Q: What surface of the target does the binder cover?

A: The target is 30S ribosomal protein S6 from Thermofilum. The binder, a three-helix minibinder of 79 residues, covers a stretch of strands and loops and the edge of a helix, where arginines lie beside hydrophobic side chains. Every structure and binding effect here comes from computer models rather than measurement.

Q: The target sequence is: MASKELKISLTPEEKELFAKKLGIETDKVEELLKNLVGVRVFVHYTDKQPVYKGVKIYRDFPELRMYSARCTLRGLLRLLRDDSVVKIERVPRVKLLK

The starting binder is: MSEEEIIEDVYEKIYALRVFPKLAKKNGASNKALRRLRRQMKKFVAELNEEVSGKEFKELKEAFKQEMKEFDEYIKARQ

Here is the predicted structure of the unmutated complex.
């Protein structure tokens, strides 16, 4: 199977927690997770640098308490469940000017 | 590295150059950490200059030079 639709059941508490860390509404969490699998993200953390299977770190910026990574679905879920992780954001495709 | 990964890497560097000074100030990074970040930002500017061309990137590169100058002044002011 090349890609699997989200099969993980999220409790209402998990949806709320993940929405906060992803910066989105709770009803969009599952859609965003599918879109983040395999794309480069920034992971922001507060205390200990999170290291998990399914999380491939590209660049480490410990002075900023963040790194860039590519994640499997399980990797994203492990990060989102980690109390040390405060934010995960897609590396934005911003306009090259501004 | 695939073409998509190369493009993602370019966008990572662009985003980092826009965000790192703000994050470093917010997090109260040490002087040593600030100097390491400045060095890394200079490396990113040099890499982008080689990897990306065109009129749109000329304006972006000038903006990054200004950001680097302001960050350098911030670092000096803390020492």
């Amino acid at each position: 199977m090349a890609s699997k639709e989200l099969k993980i059941s999220l409790t209402p508490e998990e949806k709320e927690l993940f929405a906060k860390k992803l910066g989105i509404e709770t009803d969009k969490v599952e859609e965003l997770l599918k879109n983040l699998v395999g794309v480069r993200v920034f992971v922001h953390y507060t205390d200990k640098q999170p290291v998990y299977k399914g999380v491939k770190i590209y660049r480490d910026f410990p002075e900023l308490r963040m790194y860039s990574a590519r994640c499997t679905l399980r990797g994203l879920l492990r990060l989102l469940r980690d109390d040390s992780v405060v934010k995960i954001e897609r590396v934005p495709r911003v306009k090259l000017l501004k | 590295m695939s073409e998509e990964e190369i493009i993602e890497d370019v966008y990572e560097k662009i985003y980092a150059l826009r965000v790192f000074p703000k994050l470093a100030k917010k997090n109260g990074a040490s002087n040593k950490a600030l100097r390491r970040l400045r060095r890394q930002m200079k490396k990113f500017v040099a890499e982008l200059n080689e990897e990306v061309s065109g009129k749109e990137f000329k304006e972006l590169k000038e903006a990054f030079k200004q950001e680097m100058k302001e960050f350098d002044e911030y670092i000096k002011a803390r020492q």

How do they meet?

A: Mostly through the binder's first helix. Its Glu5, Glu8, Asp9 and Glu12 face the target's Arg40, Arg59 and Arg70, while its Tyr15 and Phe20 cover a patch around the target's Phe42, Phe61 and Leu64. Each design is compared with the running best, initially this starting binder.

Q: What does p.Lys13Ile do in the binder's first helix?

A: Predicted binding is essentially unchanged. Lys13 holds a positive charge near the target's Arg59, and isoleucine replaces that repulsion with close contact. However, the binder's Glu4 and Glu5 lose their salt bridges to the target's Arg93 and Arg70, which may cancel the benefit. The edit is not kept.

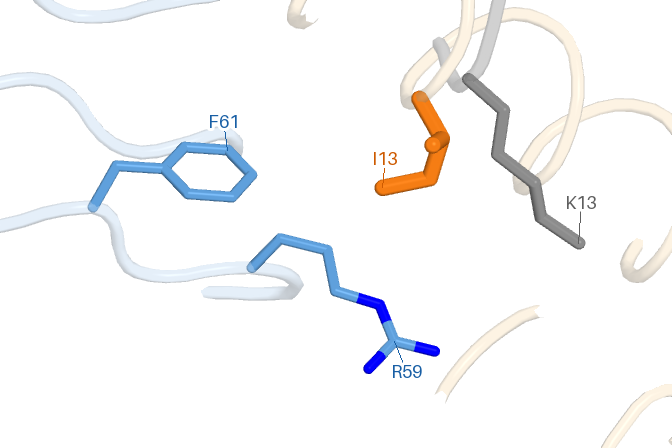
The edit p.Lys13Ile beside the target's Arg59 and Phe61, with the old side chain gray, the new one orange and target residues blue. These views use one predicted model apiece and draw its polar contacts as dashes; the description keeps to bonds found in a majority of the models.

Q: What about p.Asp9Ala together with p.Phe57Gly?

A: The pair gives a predicted loss and is dropped. The binder's Asp9 forms salt bridges with the target's Arg40 and Arg59, whereas alanine only grazes Arg40. Position 57, in the third helix, has no lasting target contact either way. The missing charge is a plausible cause, though this design cannot separate the edits.

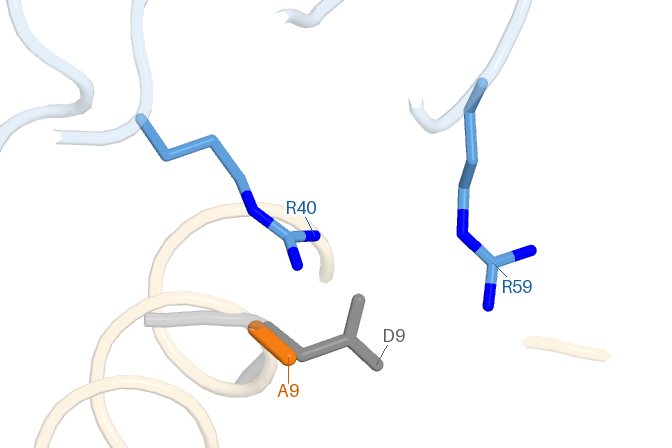
The edit p.Asp9Ala with the target's Arg40 and Arg59.

Q: And p.Asp9Ala alone?

A: The predicted loss is large. The same salt bridges disappear, suggesting that this site needs a negative charge between the arginines. Why the paired design suffers less is unclear, although there the binder's Glu47 picks up a salt bridge to the target's Arg59. Asp9 stays.

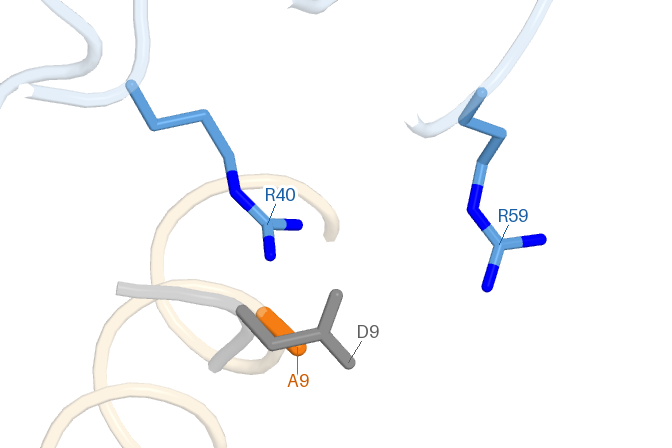
The single edit p.Asp9Ala near the target's Arg40 and Arg59.

Q: How does p.Glu12Thr with p.Lys13Arg fare?

A: It brings a large predicted loss, and neither edit is kept. The binder's Glu12 normally pairs with the target's Arg40 and Arg59, rests against Phe42 and hydrogen-bonds to Ser68. Threonine is shorter and uncharged, while arginine keeps a positive charge at 13. The model finds no reliable placement for this binder, so the new contacts and each edit's share are unknown.

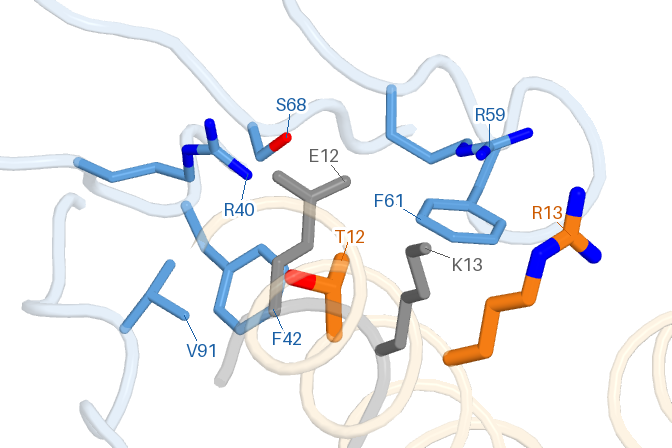
The edits p.Glu12Thr and p.Lys13Arg among the target's Arg40, Phe42, Arg59, Phe61 and Ser68.

Q: What happens with p.Arg18Lys?

A: The prediction stays level, so Arg18 remains. In the binder's first helix, it only brushes the target's Val94, Leu96 and Leu97. Lysine settles against Leu97 and Lys98 and hydrogen-bonds to the Lys98 backbone. Contacts at the very end of the target chain may be too mobile to add much.

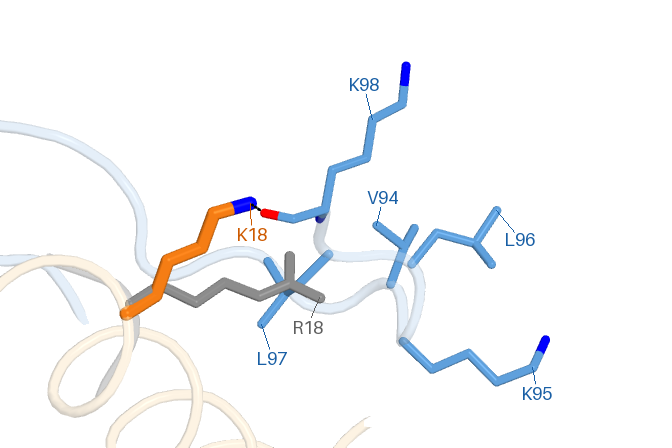
The edit p.Arg18Lys alongside the target's Val94 through Lys98.

Q: What does p.Lys13Trp do?

A: A predicted loss follows, and lysine stays. Tryptophan removes the repulsion with the target's Arg59 and lies against both Arg59 and Phe61. The binder's Glu4 and Glu5 again lose their salt bridges, but that also happens with isoleucine, so it cannot explain the difference. The bulky ring may fit less comfortably.

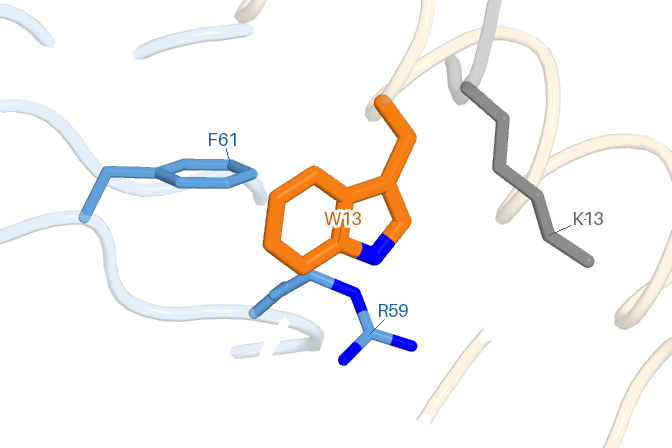
The edit p.Lys13Trp beside the target's Arg59 and Phe61.

Q: And p.Lys42Leu, in the second helix?

A: This is a predicted gain, and it becomes the running best. Neither side chain makes lasting contact with the target. Elsewhere, the binder's Lys13 and Phe20 settle against the target's Arg59 and Phe42 respectively, while the binder's Tyr15 loses its hydrogen bond to the target's Glu89. Leucine suits helices and removes a positive charge from a binder facing arginines, so an indirect effect is plausible.

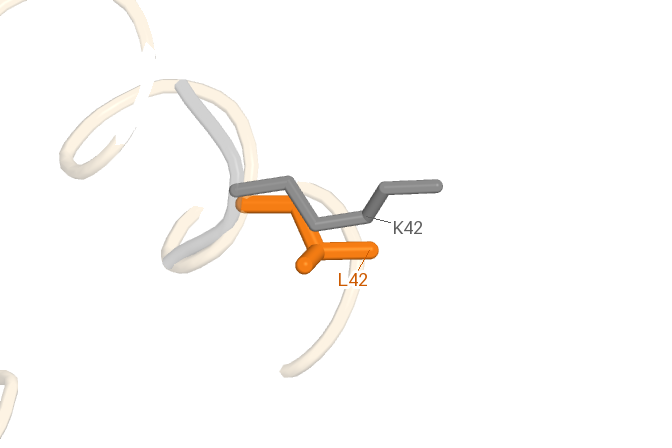
The edit p.Lys42Leu, with no target residue close enough to be drawn.

Q: With Leu42 carried forward, what does p.Glu59Gln do?

A: It registers as a predicted loss and is discarded. The binder's position 59, in the third helix, has no persistent target contact before or after. The binder's Phe20 leaves the target's Phe42, and removing an acid could lessen attraction to this positive surface, but the contacts offer no direct explanation.

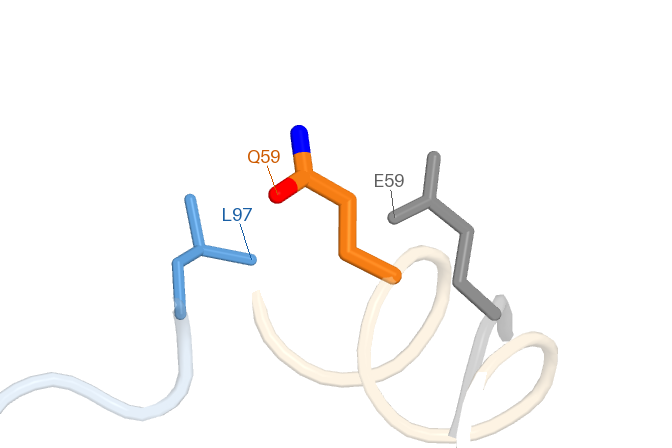
The edit p.Glu59Gln near the target's Leu97.

Q: How about p.Lys13His?

A: The model predicts a large loss, so Lys13 stays. Histidine keeps lysine's contact with the target's Arg59 and adds Phe61. Meanwhile, the binder's Glu5 loses its links to the target's Tyr58 and Arg70, and the binder's Glu8 loses its hydrogen bond to the target's Arg40 backbone. As with tryptophan, a ring here may disturb how the helix sits, though the size of the loss is unexplained.

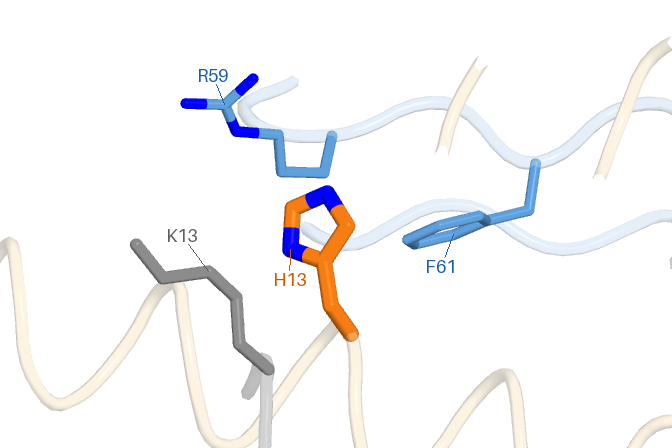
The edit p.Lys13His next to the target's Arg59 and Phe61.

Q: What comes of p.Glu5Tyr with p.Tyr15Leu?

A: Together they produce a large predicted loss and are not kept. The binder's Glu5 hydrogen-bonds to the target's Tyr58 and pairs with Arg70, while the binder's Tyr15 lies against the target's Phe42 and Pro92. The edits remove a charge and a broad ring from those respective sites. No dependable binding position emerges, and either edit could be responsible.

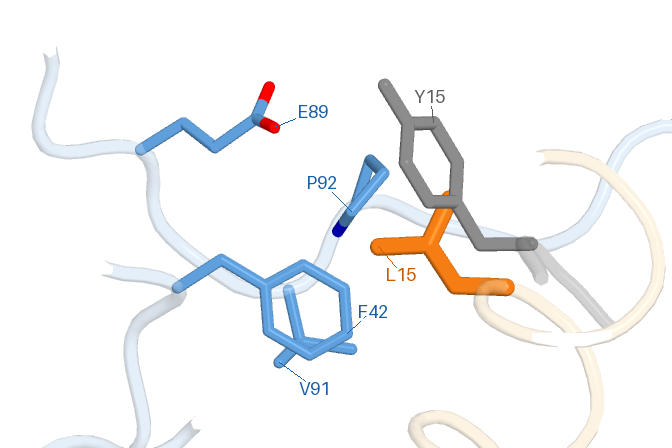
The edit p.Tyr15Leu with the target's Phe42, Glu89, Val91 and Pro92.

Q: What does p.Leu37Phe do in the second helix?

A: The outcome is a large predicted loss, and leucine is retained. The binder's Leu37 touches the target's Leu64, whereas phenylalanine meets Phe61 and Glu63 instead. The binder's Glu5 also loses its hold on the target's Tyr58 and Arg70. The larger side chain may nudge the binder enough to upset distant polar contacts.

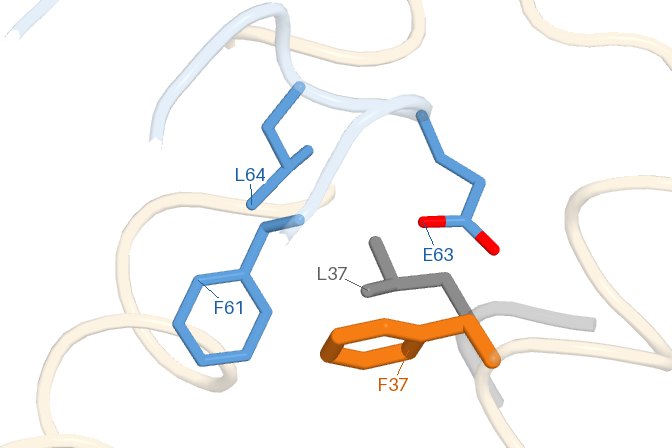
The edit p.Leu37Phe among the target's Phe61, Glu63 and Leu64.

Q: And p.Lys13His combined with p.Phe57Ala?

A: This pair is also a large predicted loss and is set aside. Histidine again meets the target's Arg59 and Phe61, with the same losses at the binder's Glu5 and Glu8. Alanine gives up Phe57's faint contact with the target's Leu96. Histidine alone fares similarly, so the alanine provides no evident rescue.

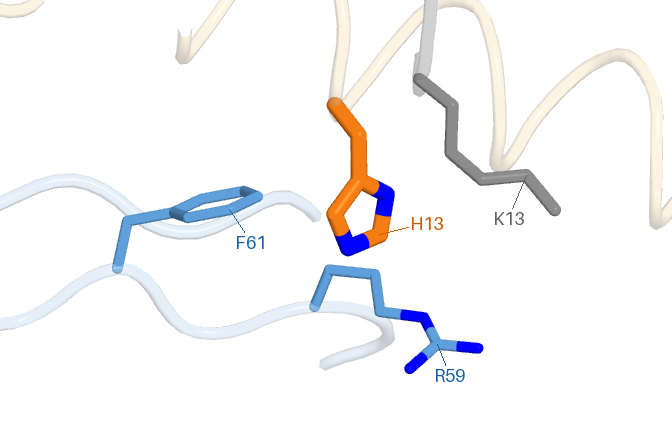
The edit p.Lys13His from this pair, with the target's Arg59 and Phe61.

Q: How does p.Glu5Trp fare?

A: Predicted binding suffers a large loss, so Glu5 stays. Its hydrogen bond to the target's Tyr58 and salt bridge to Arg70 vanish, and tryptophan merely skims those residues and Arg40. Aromatic rings can stack with arginine, but this spot appears to prefer a carboxylate.

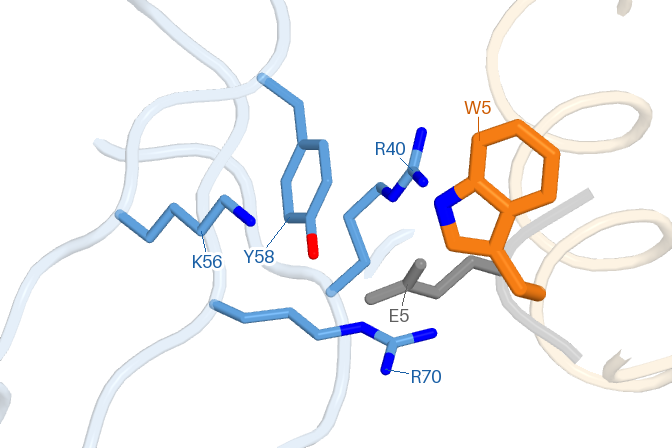
The edit p.Glu5Trp near the target's Arg40, Tyr58 and Arg70.

Q: What about p.Tyr11His with p.Leu23Lys, both in the first helix?

A: They yield a predicted gain, and both join Leu42 in the running best. His11 keeps tyrosine's contacts with the target's Arg93 and Val94, adding hydrogen bonds to Arg93 and the Val94 backbone. Lys23 rests against the target's Leu64, as leucine does, while the binder's Leu37 loses that contact. The new hydrogen bonds are an appealing explanation, but neither edit is tested alone.

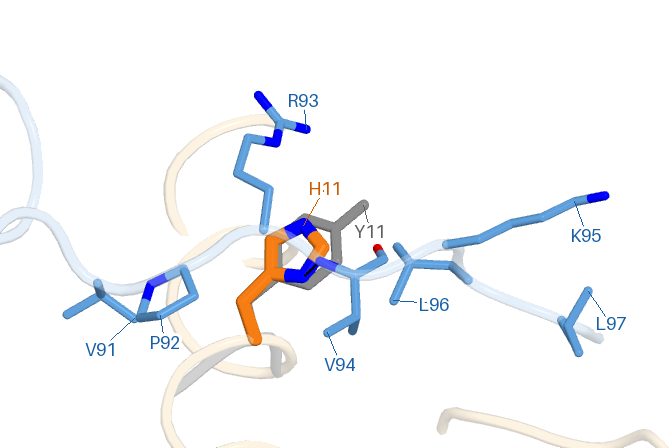
The edit p.Tyr11His along the target's loop from Val91 to Leu97.

Q: From there, what does p.Lys23Ile do?

A: It causes a large predicted loss, and Lys23 is retained. Isoleucine still touches the target's Leu64, and the binder's Leu37 regains its contact there, while the binder's Glu5 sits less closely against the target's Arg70. These changes hardly account for the result. Isoleucine branches near the backbone and may suit this helical position less well than lysine or leucine.

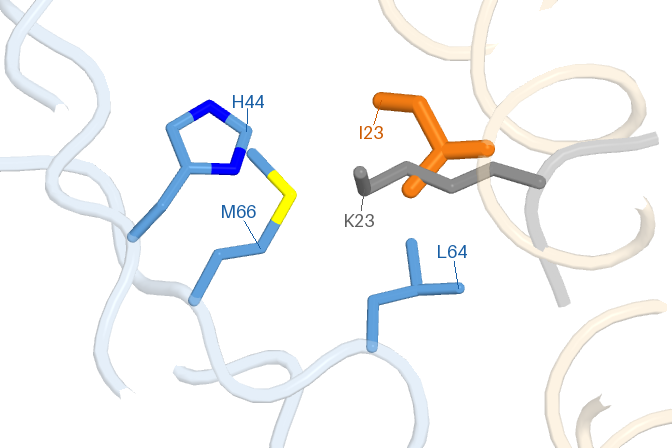
The edit p.Lys23Ile beside the target's His44, Leu64 and Met66.

Q: And p.Asp9Ala on this running best?

A: Here too the predicted loss is large, and the edit is dropped. Alanine touches the target's Arg59 but cannot replace the salt bridges to Arg40 and Arg59. The binder shifts, its Glu5 leaving the target's Arg70 and its Glu8 losing the hydrogen bond to the target's Arg40 backbone. Asp9 therefore seems to help position the helix.

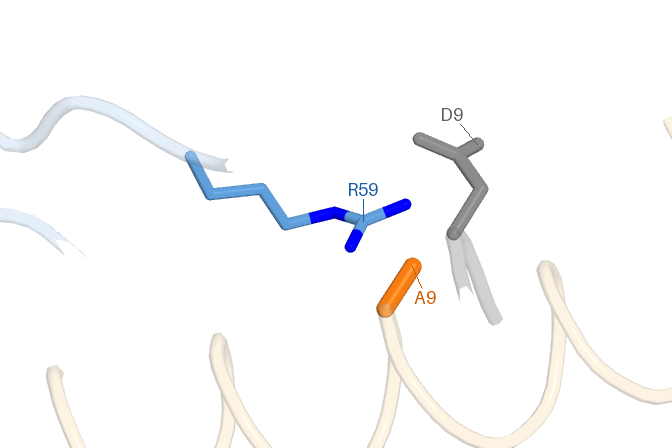
The edit p.Asp9Ala near the target's Arg59, with the old binder laid onto the new pose.

Q: Which design is best overall?

A: The one carrying p.Tyr11His, p.Leu23Lys and p.Lys42Leu, which shows a large predicted gain over the start and a confidently modelled interface. Its sequence is: MSEEEIIEDVHEKIYALRVFPKKAKKNGASNKALRRLRRQMLKFVAELNEEVSGKEFKELKEAFKQEMKEFDEYIKARQ

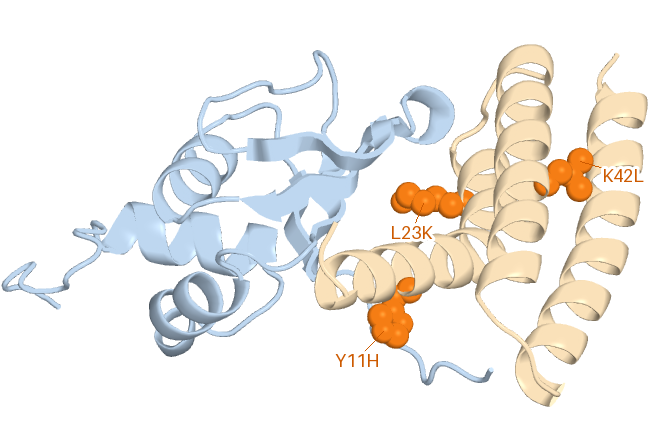
The whole final complex, with the target pale blue, the binder pale orange and side chains that differ from the start as orange spheres.

Q: What does this target want from a binder?

A: The predictions favor acids at binder positions 5, 8, 9 and 12, facing the target's Arg40, Arg59 and Arg70. The evidence is most direct for Asp9 and Glu5. Glu12 changes only in a pair, and Glu8 is supported by contacts alone. The binder's Tyr15, Phe20 and Phe44 supply aromatic cover for the patch around the target's Phe42 and Phe61, though none is tested singly.

The predictions also favor the binder's His11, hydrogen-bonded to the loop at the target's Arg93 and Val94, together with Lys23 beside the target's Leu64. Away from the interface, they prefer leucine at binder position 42 and glutamate at 59. They argue against removing the binder's interface acids, or placing histidine or tryptophan at 13, isoleucine at 23 or phenylalanine at 37. Extra hydrophobic contact brings no predicted gain in these designs when the salt bridges give way.